Student: A helical threonine sits in the binding site of our target, a MaoC family dehydratase, and the binder is a nanobody.

Target: MAQENLPELVYDNLVIGEELGSYEYLLTQEMIDEYRKSVDDPKGLFPTIAVKHDATALGLAYEDNTGGVNAGNEMEFHNPPIAGKIIKVTGRVHDKYTRRDKPYLVIEATATDEDGRLIEKMRTYQMKKPDEVGKKWHPQG

Starting nanobody: QLQLVESGGGLVQAGGSMRLSCAASRNVGYYWMGWHRQAPGKQRELVAKIWYLSKEYADSVKGRFTISRDNTKNTVYLQMNSLKVEDTAVYYCAAETPNGRQRYWGQGTQVTVSS

Co-folded model of the target and the binder:
């Protein structure tokens, strides 16, 4: 099987504003309920869902073999998610910067339901570790 | 490049159980992960796939097979119960981007169900 496809993630090659692609999925009530349990929000004050929209979008464009550390998250909540709707997610490189000689990457994902309602925007800040690319791997079973 | 390695296949009597594993060489938490199978002379068919909390099964295996994953080990499992002779096939692990544009395959593991 030929692997001609996703380029390996190389931090220096990323361009601010670069589109990472889009994907769709069926939103289920379980996805909504699981997130509310994980953040102890039984009244739905934070109506987000248990899909990492931004990380999934990055994986559409790149094979990410870099190590990385989550350096922050931002969420914009717009319209409540409705179970049974198709969600479309579009991702972008939002920002790149250097802090204390470490490269940081900010990915933004925008989730819209099939009715055109903006559900949320999610931004994840990652400190990238490009020197971990290419480590050998052995299956552990 | 992403590598997928299946294990757990072999010979089992009808009515028995078997668990397949698929180890991935890097983080696959963002992919549809799945199992396909191919019997001799037949087309490869989807058996089960999983993405976050979403699971899909072929009608022929519903209630008998369970897909699961352990993202800390980058591993996907297929628990196969109440096996039938018609489940005999090579089972392949697959990883697919949620937009369907890229798919990766393992080398396959043989499952043989004897009567």
């Amino acid at each position: 099987m030929a692997q001609e496809n996703l380029p390996e993630l190389v931090y220096d090659n990323l361009v601010i504003g670069e589109e990472l692609g889009s994907y769709e999925y069926l939103l289920t009530q379980e996805m909504i309920d699981e997130y509310r349990k994980s953040v102890d929000d039984p009244k739905g004050l934070f109506p987000t869902i248990a899909v990492k929209h931004d990380a999934t979008a990055l994986g559409l464009a790149y094979e990410d073999n870099t190590g990385g550390v989550n350096a922050g998250n931002e969420m914009e909540f717009h319209n409540p998610p409705i179970a049974g709707k198709i969600i479309k997610v579009t991702g972008r490189v939002h920002d790149k910067y250097t802090r204390r000689d470490k490269p940081y990457l900010v990915i933004e994902a925008t989730a819209t339901d099939e009715d055109g309602r903006l559900i949320e925007k999610m931004r994840t800040y990652q400190m990238k570790k490009p020197d971990e690319v290419g480590k050998k791997w052995h299956p552990q079973g | 490049q992403l590598q997928l390695v299946e294990s757990g296949g072999g010979l089992v009597q009808a009515g028995g159980s078997m668990r397949l594993s698929c180890a991935a060489s890097r983080n696959v938490g963002y992919y549809w992960m799945g199992w396909h199978r191919q019997a001799p002379g037949k087309q490869r068919e989807l058996v089960a796939k999983i993405w976050y909390l979403s699971k899909e099964y072929a009608d022929s295996v519903k209630g008998r097979f369970t897909i699961s994953r352990d993202n800390t080990k980058n591993t996907v499992y297929l628990q196969m119960n109440s096996l039938k002779v018609e489940d005999t096939a090579v089972y392949y692990c697959a990883a697919e981007t949620p937009n369907g544009r890229q798919r990766y395959w393992g080398q396959g593991t043989q499952v043989t169900v004897s009567s």

How do they meet?

Tutor: That threonine, target Thr56, hydrogen-bonds to binder Tyr52 and touches binder Tyr30 and Pro98, so all three CDR loops converge on it. Numbering runs sequentially along each chain, with no antibody scheme. Every structure and outcome here is a prediction, with no experiment behind it. Each candidate is compared with its parent, the best design so far.

Student: Does W51F/Y52F improve affinity?

Tutor: No, predicted affinity drops sharply. In the parent's CDR2, Trp51 lies against target Tyr23, Tyr25 and Val51, while Tyr52 bonds to the threonine. The candidate has no reliable pose. The smaller ring at 51 or the missing hydroxyl at 52 could be responsible.

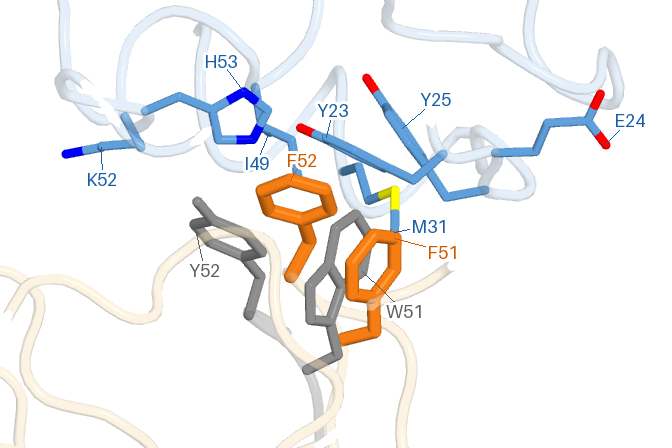
W51F/Y52F near target Tyr23, Tyr25 and Lys52, with old side chains gray, new ones orange and target residues blue. The close-ups each come from a single predicted structure, whose polar contacts are dashed; the text goes by what most predictions agree on, which may be fewer bonds.

Student: Is binding lower or higher after G29E?

Tutor: Higher, as modelled. Gly29 in CDR1 has no stable contact, whereas glutamate reaches target Lys52 and forms a salt bridge. That charge pairing probably explains the gain, and this candidate becomes the parent.

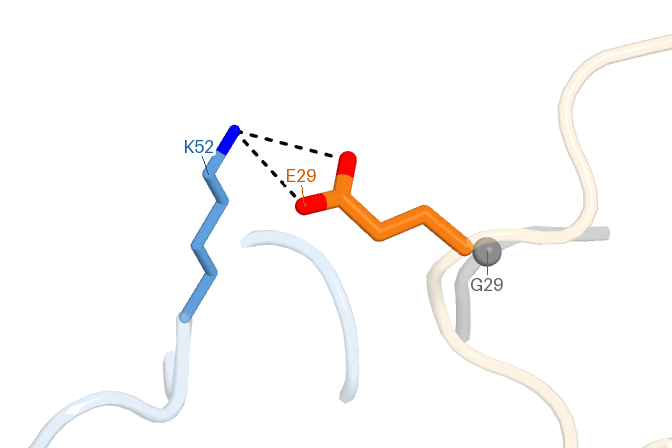
G29E beside target Lys52.

Student: How would you rate Y30E/R101Y?

Tutor: Harmful, the prediction says. Binder Tyr30 covers target Ala55 and Thr56; glutamate keeps only Thr56, and its charge may suit that uncharged patch poorly. Binder position 101, in CDR3, goes from no stable contact to grazing target Glu4. Neither mutation can be blamed alone.

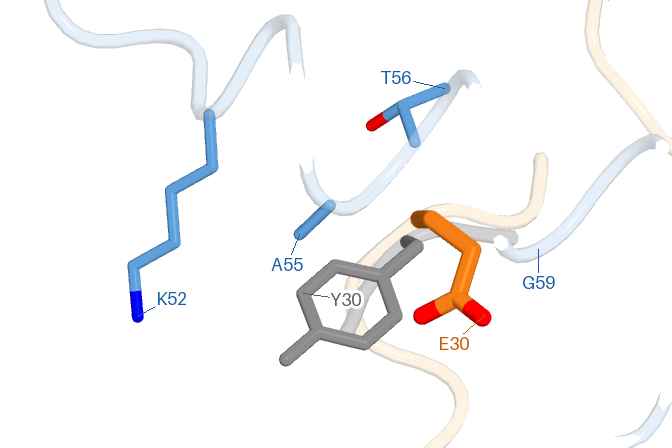
Y30E beside target Ala55 and Thr56.

Student: Is T97Q/Q102Y predicted to be the better binder?

Tutor: Yes, predicted better. In CDR3, Thr97 only brushes target Gly59 and Leu60, while the longer glutamine hydrogen-bonds to the Gly59 backbone and rests on Leu60. Binder Tyr102 trades glutamine's bond to the target Glu4 backbone for packing against that residue, and keeps target Leu6. Either could help, and both carry forward.

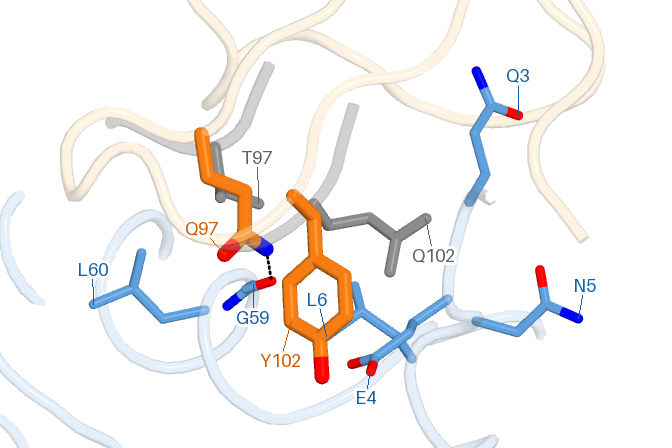
T97Q/Q102Y with target Glu4, Leu6, Gly59 and Leu60.

Student: Does affinity improve with P98Y/R103Y?

Tutor: No, computed affinity falls steeply, and no dependable pose emerges. The parent's Pro98 nestles against target Tyr23 and Leu60, while its Arg103 hardly reaches target Gln3. Tyrosine might crowd the proline's niche or loosen CDR3, though the mutations aren't separated.

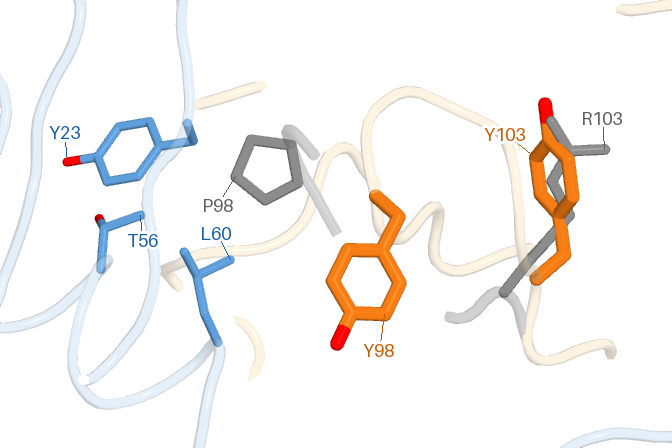
P98Y/R103Y laid onto the parent's pose, near target Tyr23, Thr56 and Leu60.

Student: Is binding lower or higher after Y30Q/Y52S?

Tutor: Predicted far lower, with no convincing pose. In the parent, Tyr30 touches target Thr56 and Gly59, and Tyr52 meets target Val51, Lys52 and Thr56. Replacing both rings with smaller polar groups plausibly removes too much packing.

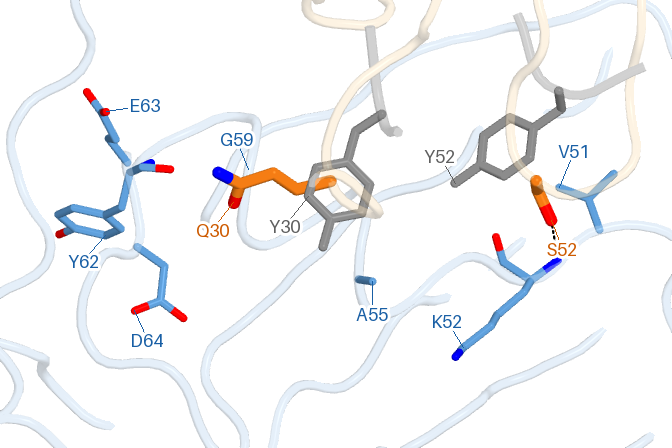
Y30Q/Y52S with target Val51, Lys52, Ala55 and Gly59.

Student: Rate Y52W on its own.

Tutor: Harmful, by prediction. Tryptophan contacts target Tyr25, Met31, Ile49 and Lys52 but gives up Val51 and the Thr56 hydrogen bond. Binder Glu29, Tyr30 and Trp51 also lose some packing, suggesting that the larger ring unsettles its neighbours.

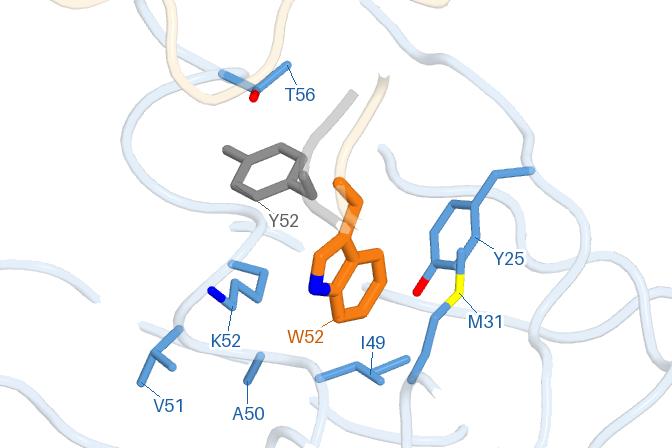
Y52W among target Tyr25, Met31, Ile49 and Lys52.

Student: Is Y52W/N99M predicted to bind better?

Tutor: No, predicted far worse, and it cannot be placed reliably. The parent's Asn99, in CDR3, leans on target Leu60. Since Y52W alone costs less, the longer, nonpolar methionine appears to add to the damage.

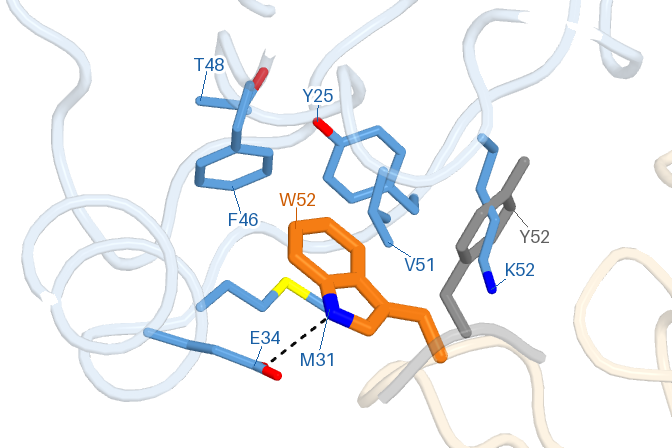
Y52W near target Tyr25, Met31 and Val51.

Student: Does N99F improve affinity?

Tutor: No, expected affinity drops heavily. Asparagine's contact with target Leu60 gives way to an uncertain pose. Phenylalanine often suits a leucine neighbour, but this loop may lack room or need asparagine's backbone preferences.

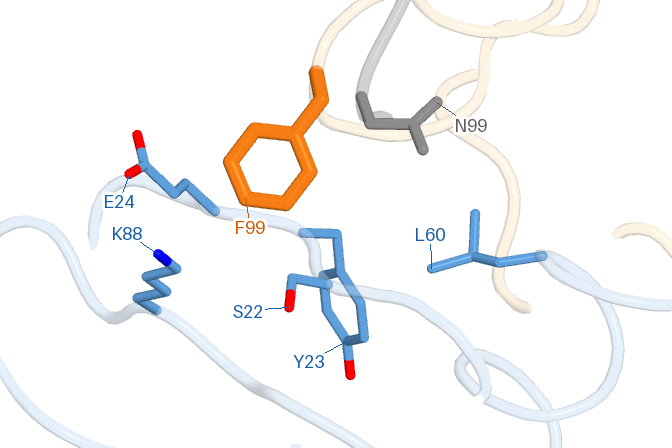
N99F near target Tyr23 and Leu60.

Student: Does Q97N/N99S leave binding lower or higher?

Tutor: Lower, as computed. Binder Asn97 loses the bond to target Gly59's backbone, and both new residues merely skim target Leu60. The shorter side chains seem to lack the reach.

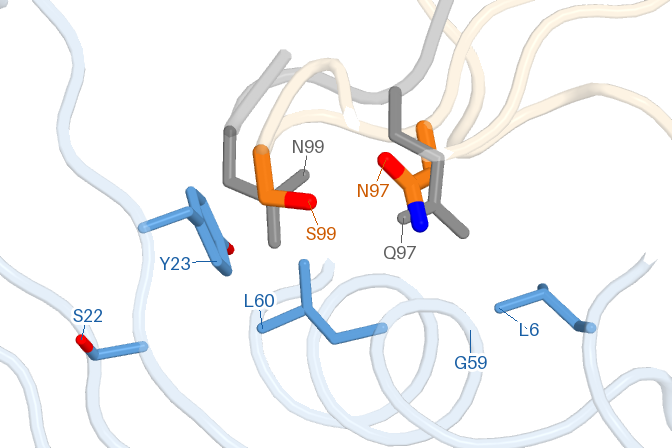
Q97N/N99S beside target Gly59 and Leu60.

Student: How does R26K/E29D rate?

Tutor: Predicted harmful. In CDR1, Lys26 preserves arginine's salt bridge to target Glu63, but Asp29 loses target Lys52. Aspartate's shorter reach is the likelier cause, although it isn't isolated. Matching charges must also get close enough.

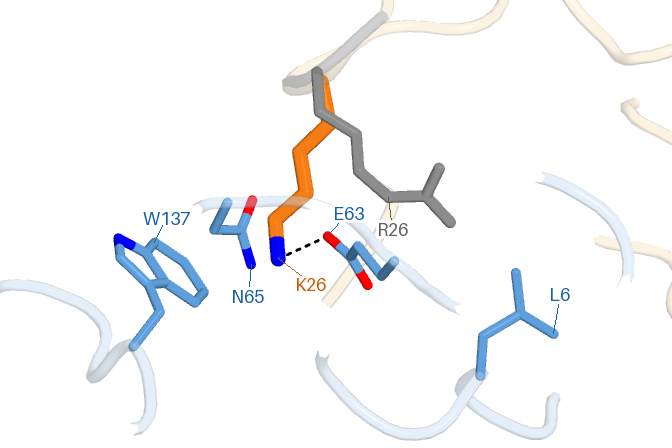
R26K near target Glu63 and Asn65.

Student: Is S54T/Y102P predicted to be the better binder?

Tutor: No, predicted much worse. CDR2 position 54 grazes target Met31 either way. Binder Pro102 keeps target Leu6 but loses Glu4, and binder Tyr104 loses its packing on target Gln3. Proline may distort CDR3 as well as covering less surface.

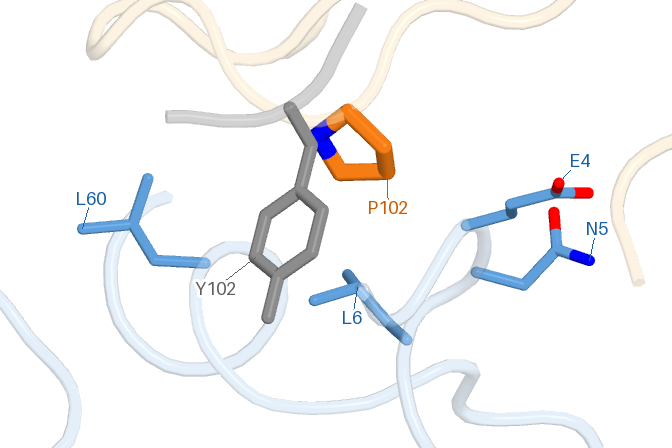
Y102P beside target Glu4, Asn5 and Leu6.

Student: Does Y30Q/Q97Y raise affinity?

Tutor: No, modelled affinity drops. Binder Gln30 keeps target Thr56 but loses Gly59. Binder Tyr97 lies along target Thr56, Gly59 and Leu60, bonding to the backbone of Thr56 instead of Gly59. Its bulk may displace other contacts: binder Pro98 leaves target Leu60, and binder Gln1 loses its backbone bond to target Glu63.

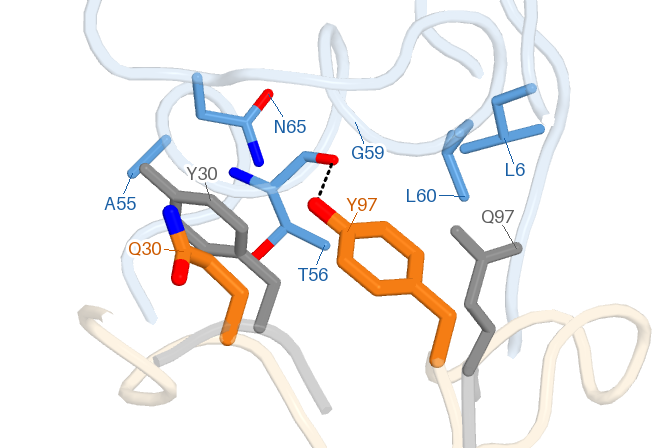
Y30Q/Q97Y with target Thr56, Gly59 and Leu60.

Student: Is binding lower or higher after Y30N/Y104V?

Tutor: Predicted higher, so this becomes the parent. Binder Asn30 gives up target Gly59, keeps Thr56 and hydrogen-bonds to Ala55's backbone. In CDR3, Val104 loses tyrosine's bond to the target Glu4 backbone and scarcely meets target Gln3. Binder Pro98 regains contact with target Thr56. The compact amide may fit the helix better, but the credit belongs to the pair.

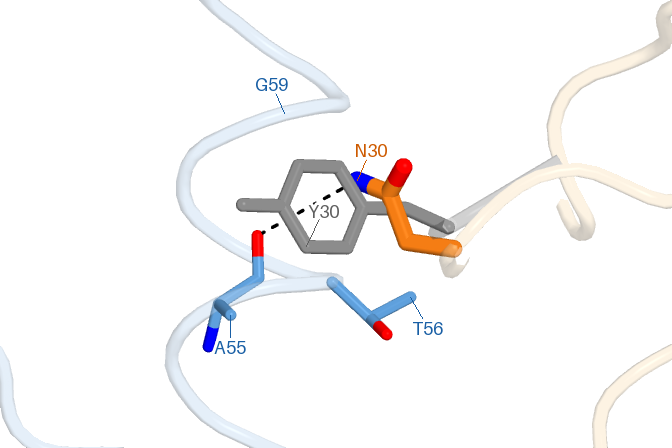
Y30N beside target Ala55, Thr56 and Gly59.

Student: Rate Y31I/P98Y.

Tutor: Very harmful, by prediction, with no trustworthy pose. The parent's Tyr31, in CDR1, only brushes target Leu6, whereas its Pro98 fits against target Tyr23, Thr56 and Leu60. Both candidates carrying P98Y fare badly, which casts suspicion on it without isolating it.

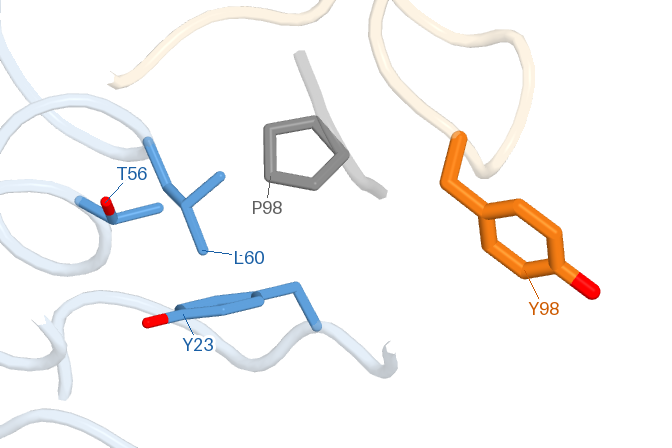
P98Y laid onto the parent's pose, beside target Tyr23, Thr56 and Leu60.

Student: Is N30Y/R103E predicted to bind better?

Tutor: No, predicted worse. Binder Tyr30 recovers target Gly59 but forfeits the Ala55 bond, and binder position 103 grazes target Ala2 instead of Gln3. The pose shifts, and binder Tyr52 loses a bond to target Lys52's backbone. This fits a preference for asparagine, though the charge reversal could contribute.

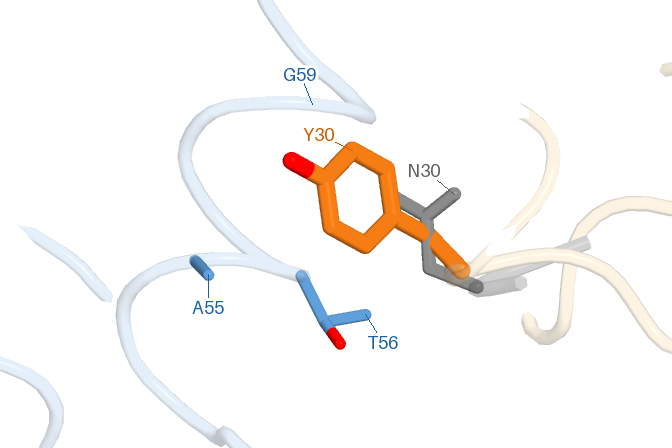
N30Y beside target Ala55, Thr56 and Gly59.

Student: Which design is best overall?

Tutor: The one carrying G29E/Y30N/T97Q/Q102Y/Y104V. It is predicted to bind far better than the start, with moderate confidence in its modelled interface.

Its sequence: QLQLVESGGGLVQAGGSMRLSCAASRNVENYWMGWHRQAPGKQRELVAKIWYLSKEYADSVKGRFTISRDNTKNTVYLQMNSLKVEDTAVYYCAAEQPNGRYRVWGQGTQVTVSS

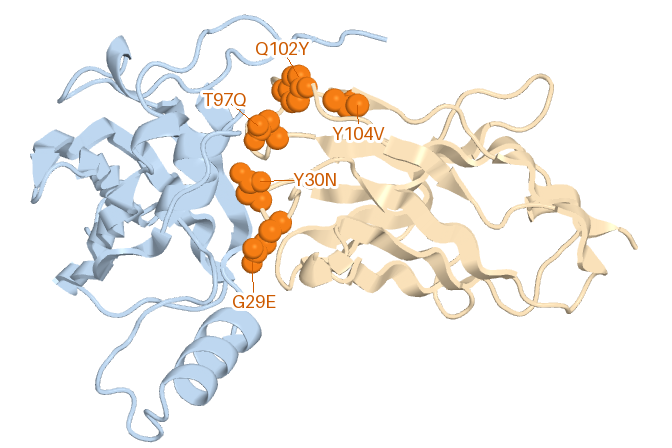
The whole final complex, with the target pale blue, the binder pale orange and side chains that differ from the start as orange spheres.

Student: So what does this target want from a binder?

Tutor: The predictions favor long charged side chains in CDR1: Glu29 for target Lys52, and Arg26 for target Glu63, though lysine also makes that bridge. They favor amides sized to reach the target's helical backbone, with binder Asn30 at Ala55 and binder Gln97 at Gly59, although each arrives with a partner mutation.

For packing, they favor keeping CDR2's Trp51 against target Tyr23, Tyr25 and Val51, its Tyr52 bonded to target Thr56, and its Leu53, never varied, against target Glu30, Met31 and Glu34. In CDR3, compact Pro98 and Asn99 flank target Leu60, and aromatic Tyr102 covers target Asn5 and Leu6.

They disfavor candidates with bulky replacements at binder positions 97 to 99, shortened side chains at 29 or 97, proline at 102, or any of the tested substitutes for Tyr52.